# Fitting a minibinder to a fructose PTS component

The target is the fructose-specific IIC component of the *Nocardioides* phosphotransferase system (PTS), or possibly one domain of it. Its binding site is formed mainly by helices and neighbouring loops.

Target sequence: MTSSPAPFTTADLVTLDHPGGQDARDVVASLAARLTDAGRVSDAEAFVEAVMVREALESTVLPGGLALPHARSAAVDTLSVAVARLAAPVSFHDDKPDVDVVLLIAAPEEDPSSYLALLAKIAGACVRTSFRTELRGAGSADEAAGLVTGAIGRI

Starting 90-residue minibinder: EEEEEEEEEEEVKEEIKKMAKSFKESIAERKLSAPTAAALEEIVDWFLKAADNLDEDDDDDDDDDDEYDEEGPLILIKLLKLFKIFLDNV

The predicted pose of the binder on its target:
């Protein structure tokens, strides 16, 4: 399958029972390290900074305790989603719900239409109660990756 | 009490529609590439459809389906804000 595009997420990009951290940056940095180890991101620190700048414009924390941190960055080589289900909720912002599920979306700077389509599919899935419940109840990283892949479908 | 809840949902539904229509107008005013404009228009269409479905759960089911819970309308409003940030930075 030499010409197939890389999948947006895989079990290697999913961390169940993630220990969390002190704040959003810790969780984002942990997921960015996974993306870097998988070859999806070439400069983890630059990508984390882009995500935190974007988060500061308007928080991506949703009602229900999910967060969708995201950025388009030159540090990203491959459009990807990394997932953390946090063992203990983390406060991303003082006036928002604590977060226990994070879907970090990493996008190259070229082709913003694919990035928008991916973000829209993930965001739409998060509106559905079944998606949130199934993701929280997933028994393995492979199962969680399959739920996310299924929600994205074709772009 | 039930009547009051229906009025609040209708107000939220109308606010979502108003925000989505304003977003659509903003897309038309920006000189975006055709693929980017098409993707944003699909997102707007999705929001308008989602707003209509907030109270139409008895029709379109294939039954695995999910109804939006009481957080759904709030999530939709939040997502519109997130996509507005994207538009302003494209």
């Amino acid at each position: 399958m030499t010409s197939s595009p890389a999948p947006f997420t895989t079990a290697d990009l999913v961390t169940l029972d993630h220990p969390g951290g002190q704040d959003a940056r810790d969780v984002v940095a942990s997921l960015a390290a996974r993306l870097t180890d998988a070859g999806r991101v070439s400069d983890a620190e630059a990508f984390v900074e882009a995500v935190m700048v974007r988060e500061a414009l308007e928080s991506t924390v949703l009602p229900g305790g999910l967060a969708l941190p995201h950025a388009r960055s030159a540090a990203v080589d491959t459009l990807s989603v990394a997932v953390a289900r946090l063992a203990a909720p983390v406060s991303f912002h003082d006036d928002k719900p604590d977060v226990d599920v994070v879907l970090l979306i990493a996008a190259p700077e070229e082709d913003p239409s694919s990035y928008l389509a991916l973000l829209a599919k993930i965001a739409g899935a998060c509106v559905r109660t079944s998606f949130r419940t199934e993701l929280r109840g997933a028994g393995s990283a492979d199962e969680a990756a399959g739920l996310v892949t299924g929600a994205i479908g074709r772009i | 009490e039930e009547e009051e809840e229906e009025e609040e949902e209708e107000e939220v539904k109308e606010e979502i529609k108003k925000m989505a229509k304003s977003f659509k107008e903003s897309i038309a005013e920006r000189k975006l590439s055709a693929p980017t404009a098409a993707a944003l228009e699909e997102i707007v269409d999705w929001f308008l459809k989602a707003a209509d479905n907030l109270d139409e759960d008895d029709d379109d089911d294939d039954d695995d389906d999910d109804e939006y819970d009481e957080e759904g309308p709030l999530i939709l409003i939040k997502l519109l804000k997130l996509f507005k940030i994207f538009l302003d930075n494209v």

All structures and binding effects described here are computed predictions, not measurements. Each round mutates the parent sequence, meaning the best design so far, and only an improved variant replaces it. Residues belong to the binder unless identified as the target's.

## The binder's second and third helices

Round 1 tests p.Pro35Tyr/p.Ile43Val in the second helix. Pro35 grazes target Ser113, while Ile43 rests on target Leu116 and Ala120. The variant is predicted to be a worse binder than the parent sequence. It cannot be placed reliably on the target, so neither mutation can be singled out.

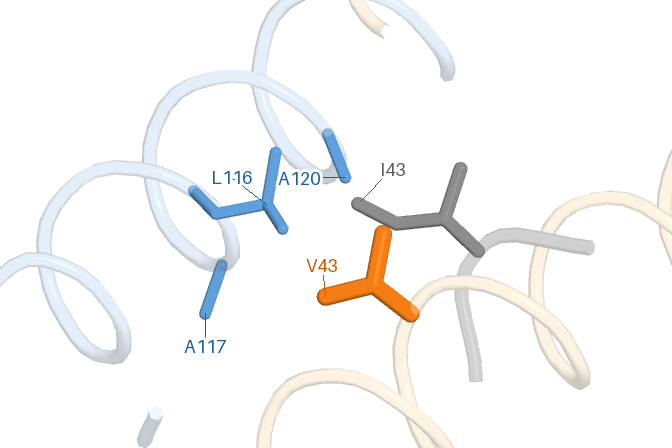
The p.Ile43Val site, with the old side chain gray, the new one orange, and target Leu116, Ala117 and Ala120 blue. Here and below, any dashes link polar atoms that lie close in one sampled model; some don't hold up in repeat predictions, and the text doesn't count them.

Round 2 makes p.Leu40Ser, replacing a second-helix leucine that lies against target Leu116. The modelled variant associates about as readily as the parent sequence, which is retained. Serine hardly reaches that residue, suggesting the contact is dispensable.

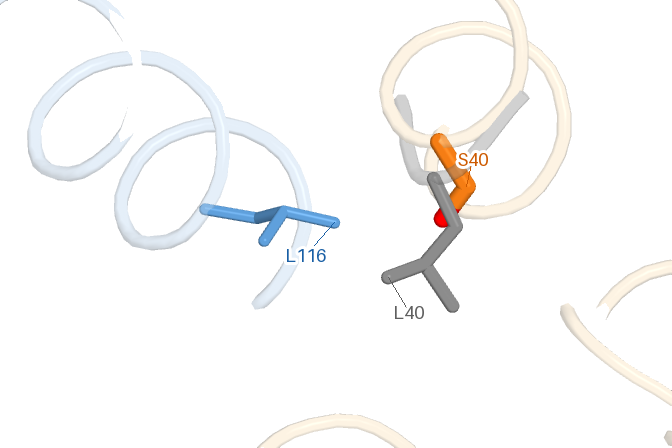
Mutation p.Leu40Ser beside target Leu116.

Round 3 introduces p.Ile85Val in the third helix, where isoleucine meets target Arg54 and Glu58. Predicted binding goes up, and the mutation is kept. Valine preserves these contacts and adds target Leu57, while Leu82 leaves target Glu58. The smaller side chain may seat more comfortably.

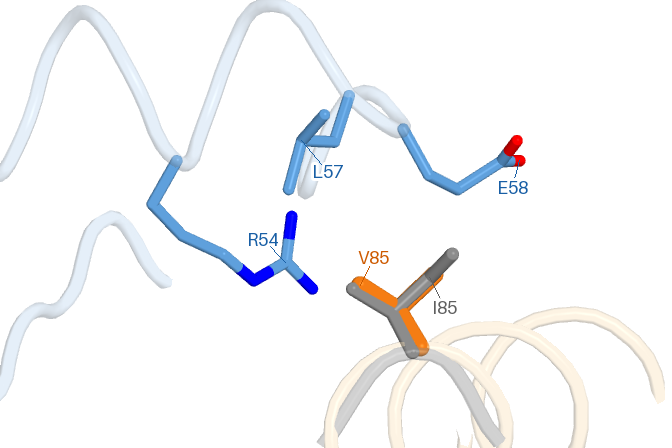
Mutation p.Ile85Val with target Arg54, Leu57 and Glu58.

Round 4 tests p.Phe83Val, removing a third-helix ring that covers target Leu116, Leu119, Ala120 and Ala123. The binder is expected to grip more loosely. Valine only brushes the leucines and probably leaves this hydrophobic patch underfilled.

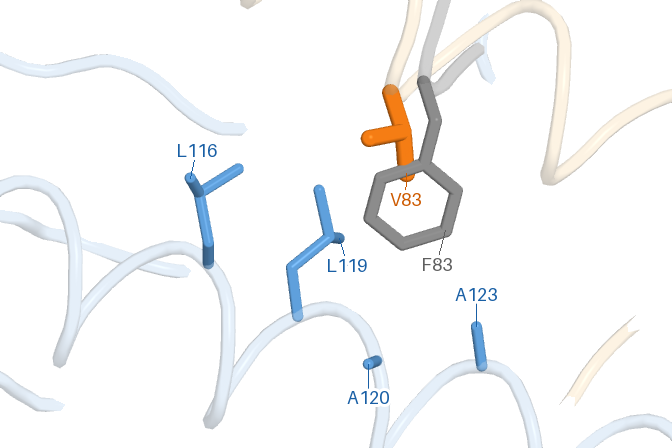
Mutation p.Phe83Val facing target Leu116, Leu119, Ala120 and Ala123.

Round 5 makes p.Ile43Thr/p.Ile75Val. Ile43 contacts target Leu116 and Ala120, and third-helix Ile75 contacts target Leu62, Pro63 and Val127. The prediction is a worse binder. Thr43 and Ala39 lose their packing against target Leu116, and Val75 loses target Leu62. Reduced hydrophobic burial is a plausible cause, though this round cannot separate the mutations.

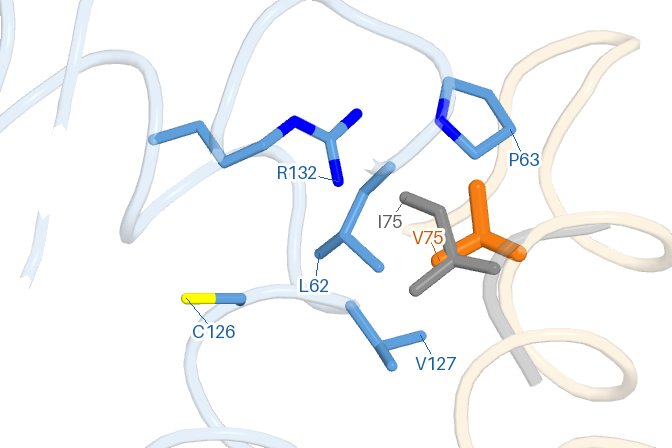
Mutation p.Ile75Val near target Leu62, Pro63 and Val127.

## The target's polar and hydrophobic patches

Round 6 introduces p.Asp62Ala/p.Lys78Gln. Asp62, in a loop, has no stable partner. Third-helix Lys78 forms a salt bridge with target Glu58, hydrogen-bonds to the target Ser59 backbone, touches target Leu62 and lies near target Lys96. Computed binding goes up, and both mutations are carried forward.

Ala62 remains unengaged. Gln78 hydrogen-bonds to target Glu58 and Lys96 and keeps the other contacts. Nearby, Lys81 gains target Glu58, and Leu82 gains target His70 and Leu119. Relief of repulsion between the lysines may contribute, but neither mutation is tested alone.

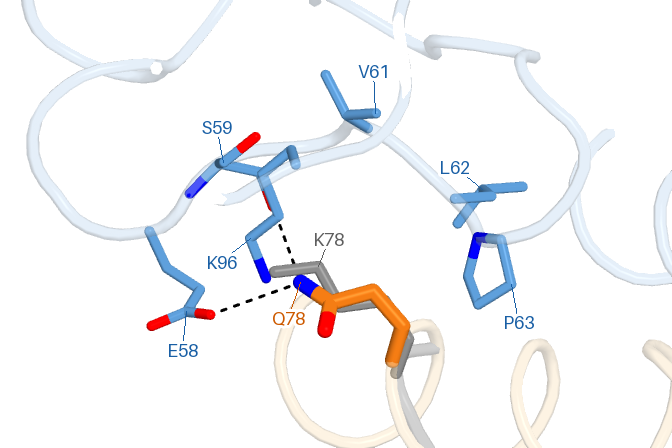
Mutation p.Lys78Gln among target Glu58, Ser59, Leu62 and Lys96.

Round 7 tests p.Glu67Val/p.Phe86Pro. Loop residue Glu67 skims target Val127, Arg128 and Thr129, while third-helix Phe86 leans on target Tyr115 and Leu116. The predicted grip is looser than that of the parent sequence. Val67 grazes only target Thr129, and Pro86 meets target Leu119 instead of the ring's partners. Ala39, Ile43 and Phe83 all lose target Leu116. Proline, which lacks a backbone amide hydrogen, may distort the helix, although the loop mutation could also matter.

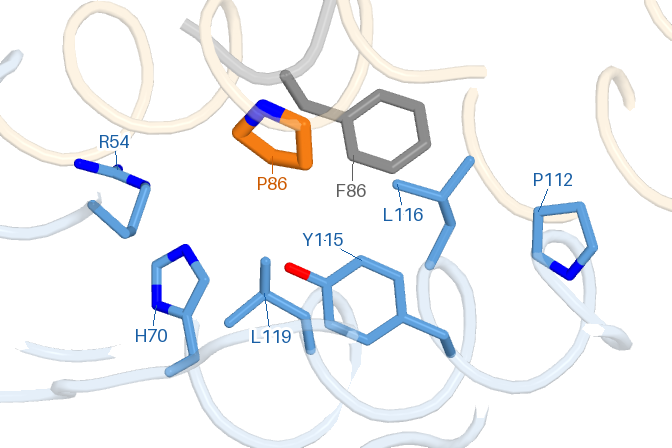
Mutation p.Phe86Pro near target Tyr115, Leu116 and Leu119.

Round 8 makes p.Thr36Leu in the second helix, where threonine lightly touches target Pro112 and Leu116. The variant is a better binder in the prediction and becomes the parent sequence. Leu36 settles against target Leu116 as Ala39 loses that contact. A longer, nonpolar side chain probably covers the target leucine more effectively.

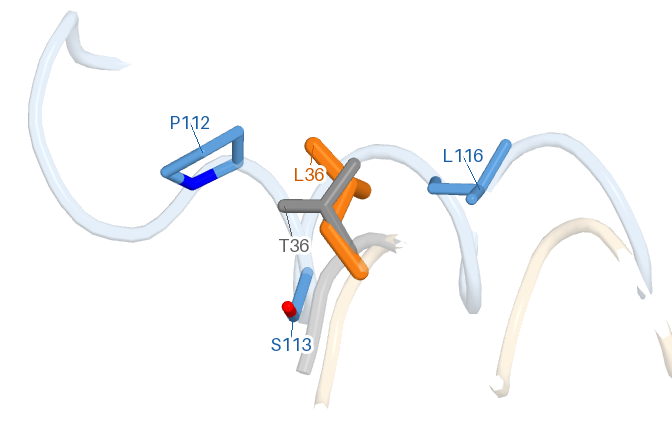
Mutation p.Thr36Leu with target Pro112, Ser113 and Leu116.

Round 9 introduces p.Leu79Met at a third-helix position touching target Leu62 and Ala123. The modelled variant associates less readily. Methionine adds target Cys126 and Val127, but Leu82 loses target Thr60 and Leu68, and Gln78 loses its hydrogen bond to target Glu58. The longer chain seems to gain contacts at the expense of neighbouring packing.

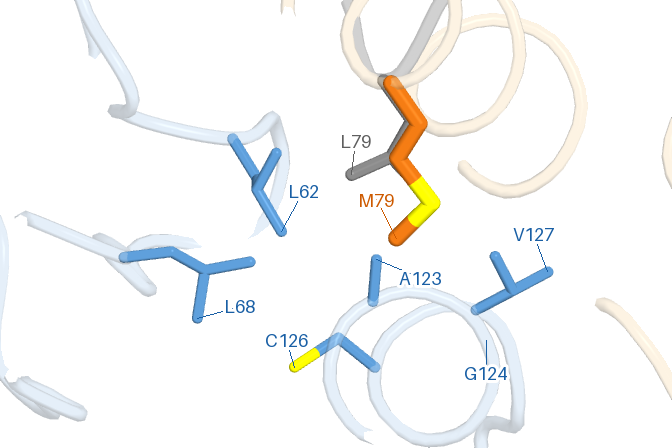
Mutation p.Leu79Met among target Leu62, Ala123, Cys126 and Val127.

## The binder's loop and aromatic side chains

Round 10 tests p.Asp66Tyr/p.Glu67Thr in the loop. Asp66 has no lasting contact, while Glu67 makes a backbone hydrogen bond to target Thr129. Predicted binding stays about level, and neither mutation is kept. Tyr66 lies against target Arg128, but Thr67 only skims target Arg128 and Thr129, so gain and loss may cancel.

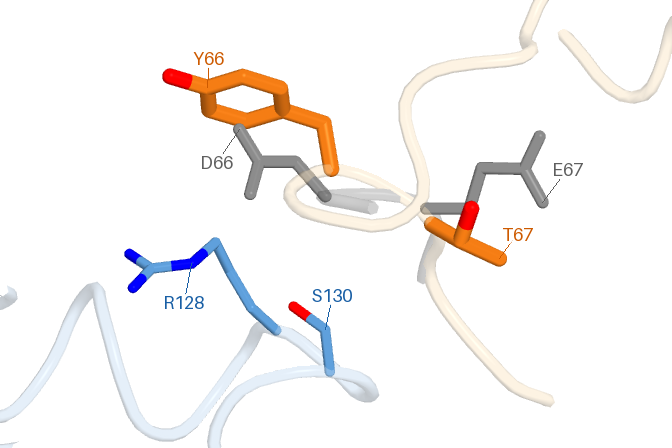
Mutations p.Asp66Tyr/p.Glu67Thr near target Arg128 and Ser130.

Round 11 makes p.Trp46Phe, shrinking a second-helix ring that covers target Gly124 and Val127. The binder is expected to hold more loosely. Phenylalanine keeps the same partners, and Leu36 gains target Ser113, so the contacts do not explain the decline.

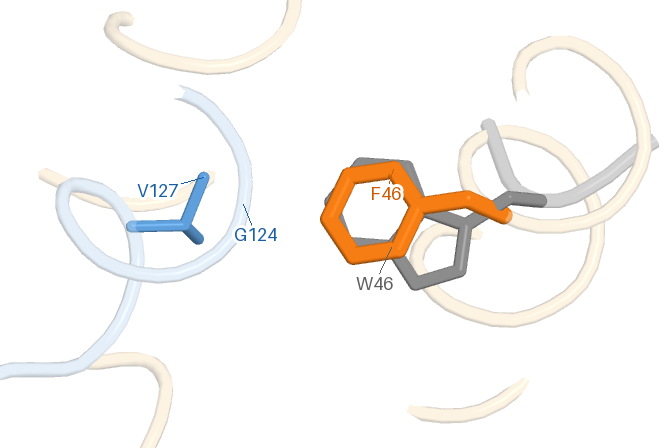
Mutation p.Trp46Phe beside target Gly124 and Val127.

Round 12 introduces p.Phe83Asn at the ring spanning target Leu116, Leu119, Ala120 and Ala123. The variant is predicted to be a far worse binder. Asparagine merely grazes target Leu116, and Leu82 loses target Leu68, His70 and Leu119. Glu67 gains a backbone-to-backbone hydrogen bond with target Thr129, and Glu71 a salt bridge with target Arg132, but these apparently cannot replace hydrophobic burial.

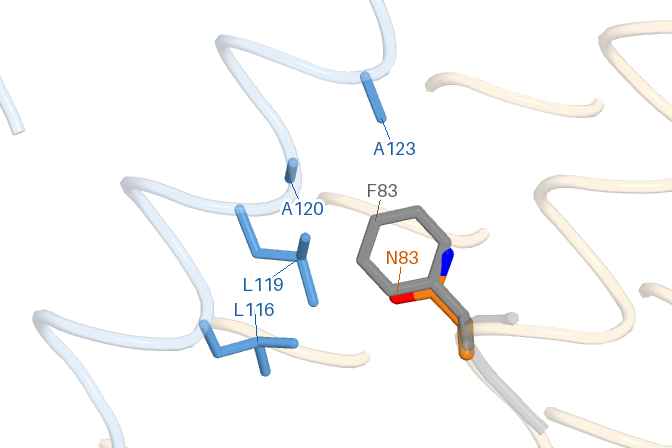
Mutation p.Phe83Asn facing target Leu116, Leu119, Ala120 and Ala123.

## The third helix and its surroundings

Round 13 tests p.Gln78Ser. On the target, the glutamine hydrogen-bonds to Glu58, Lys96 and the Ser59 backbone, and touches Leu62. The modelled variant associates about as readily, and Gln78 stays. Serine loses those bonds and just brushes target Leu62 and Pro63. Avoiding a positive charge may therefore matter more here than hydrogen bonding.

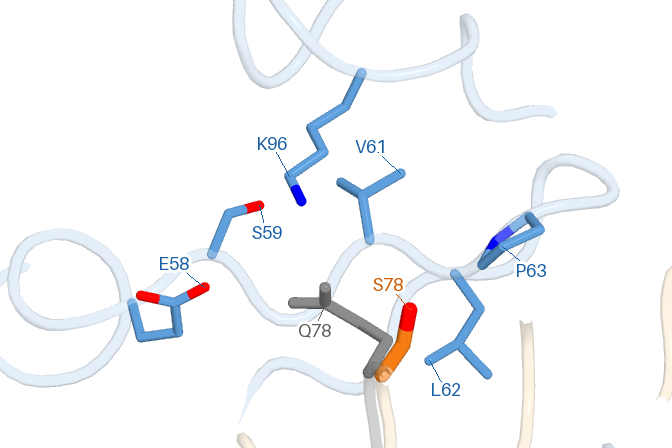
Mutation p.Gln78Ser among target Glu58, Ser59, Leu62, Pro63 and Lys96.

Round 14 makes p.Ile75Ala, trimming a side chain that now contacts target Pro63 and Val127. Computed binding is essentially unchanged, and the parent sequence stands. Alanine keeps both partners, although Leu74 loses target Pro63 and Leu79 gains target Val127. Bulk seems unnecessary here, which points toward p.Ile43Thr as the likelier liability in round 5.

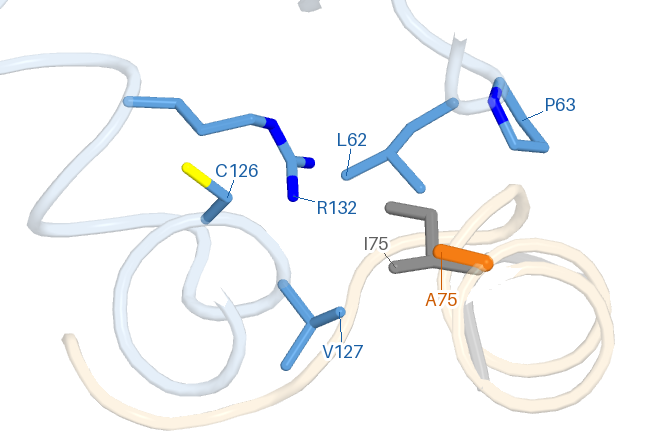
Mutation p.Ile75Ala near target Leu62, Pro63 and Val127.

Round 15 introduces p.Phe83Asp, again replacing the ring over target Leu116, Leu119, Ala120 and Ala123. The predicted grip is far looser. Aspartate scarcely reaches target Leu116, and Leu82 trades target Leu68, His70 and Leu119 for target Glu58. Like asparagine, it is probably too small and too costly to strip of water for this nonpolar patch.

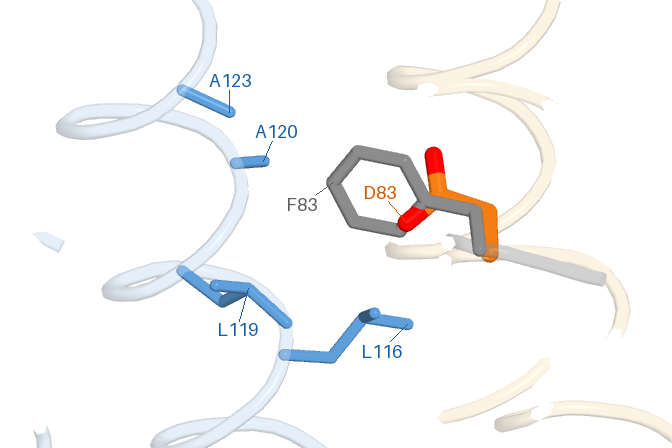
Mutation p.Phe83Asp facing target Leu116, Leu119, Ala120 and Ala123.

Round 16 tests p.Ala39Ile/p.Gly72Ser. Second-helix Ala39 is in marginal contact with target Leu116, and third-helix Gly72 has no consistent partner. The variant is predicted to bind better, and both mutations are kept. Ile39 nestles against target Ser113, Leu116 and Ala117, while Ser72 hydrogen-bonds to the target Val127 backbone. Glu67 and Tyr68 gain target Arg128, and Glu67 pairs backbones with target Thr129, though Glu71 loses target Pro63. Added packing, hydrogen bonding or both could be responsible.

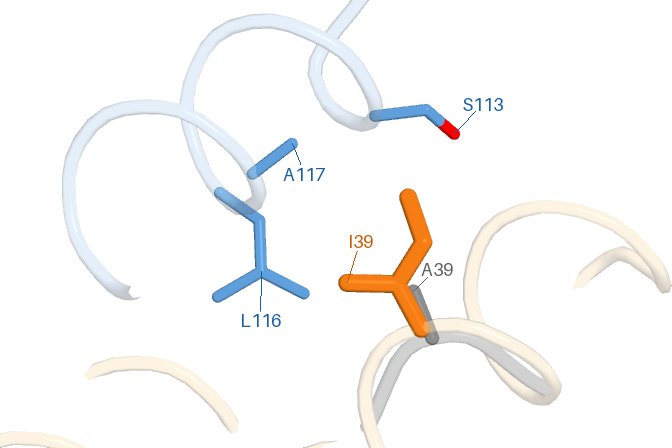
Mutation p.Ala39Ile with target Ser113, Leu116 and Ala117.

Round 17 makes p.Leu79Met in the new parent sequence, where leucine still touches target Leu62 and Ala123. The modelled variant associates less readily. Methionine adds target Leu68, while Leu82 again loses target Thr60 and Leu68, supporting the inference that methionine disturbs its neighbour.

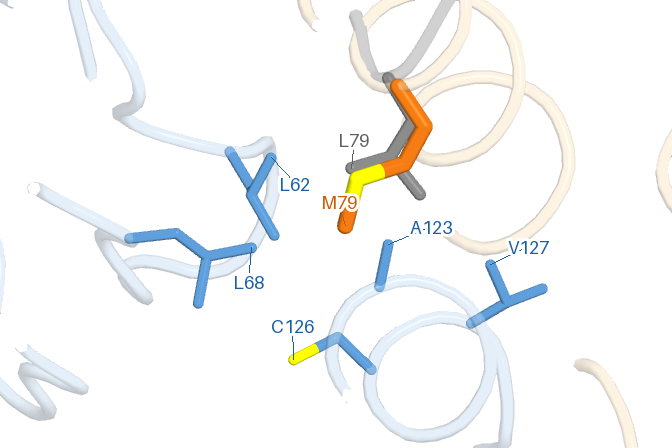
Mutation p.Leu79Met among target Leu62, Leu68 and Ala123.

## The whole interface

The best design comes from round 16 and carries p.Thr36Leu/p.Ala39Ile/p.Asp62Ala/p.Gly72Ser/p.Lys78Gln/p.Ile85Val. It is predicted to bind far better than the starting design, with a confidently modelled interface.

Final sequence: EEEEEEEEEEEVKEEIKKMAKSFKESIAERKLSAPLAAILEEIVDWFLKAADNLDEDDDDDADDDDEYDEESPLILIQLLKLFKVFLDNV

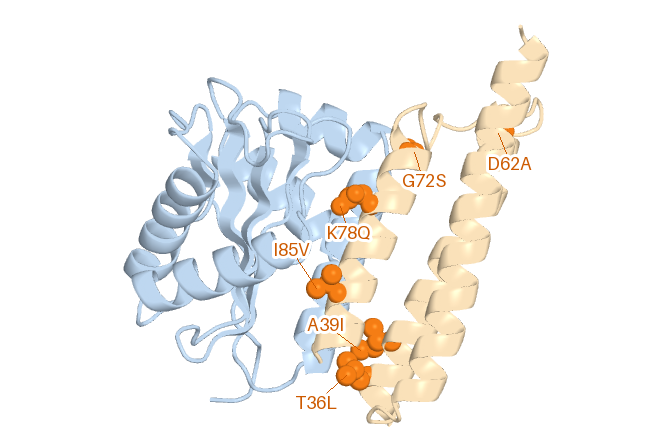
The final complex, with the target pale blue, the binder pale orange and the mutated side chains as orange spheres.

The predictions favor hydrophobic coverage of the target surface from Leu116 to Val127. Phe83 is central, supported by tryptophan at 46 and leucine at 36 and 79, with Leu82 left undisturbed. Ile39, Ile43 and Phe86 also appear useful, although their evidence comes from paired mutations. Around this core, the models favor valine at 85 and, less certainly, a neutral polar residue at 78 and serine at 72. Positions 40 and 75 tolerate smaller side chains.

The predictions argue most strongly against small polar or charged residues at 83. They also disfavor valine there, methionine at 79, phenylalanine at 46 and probably proline at 86.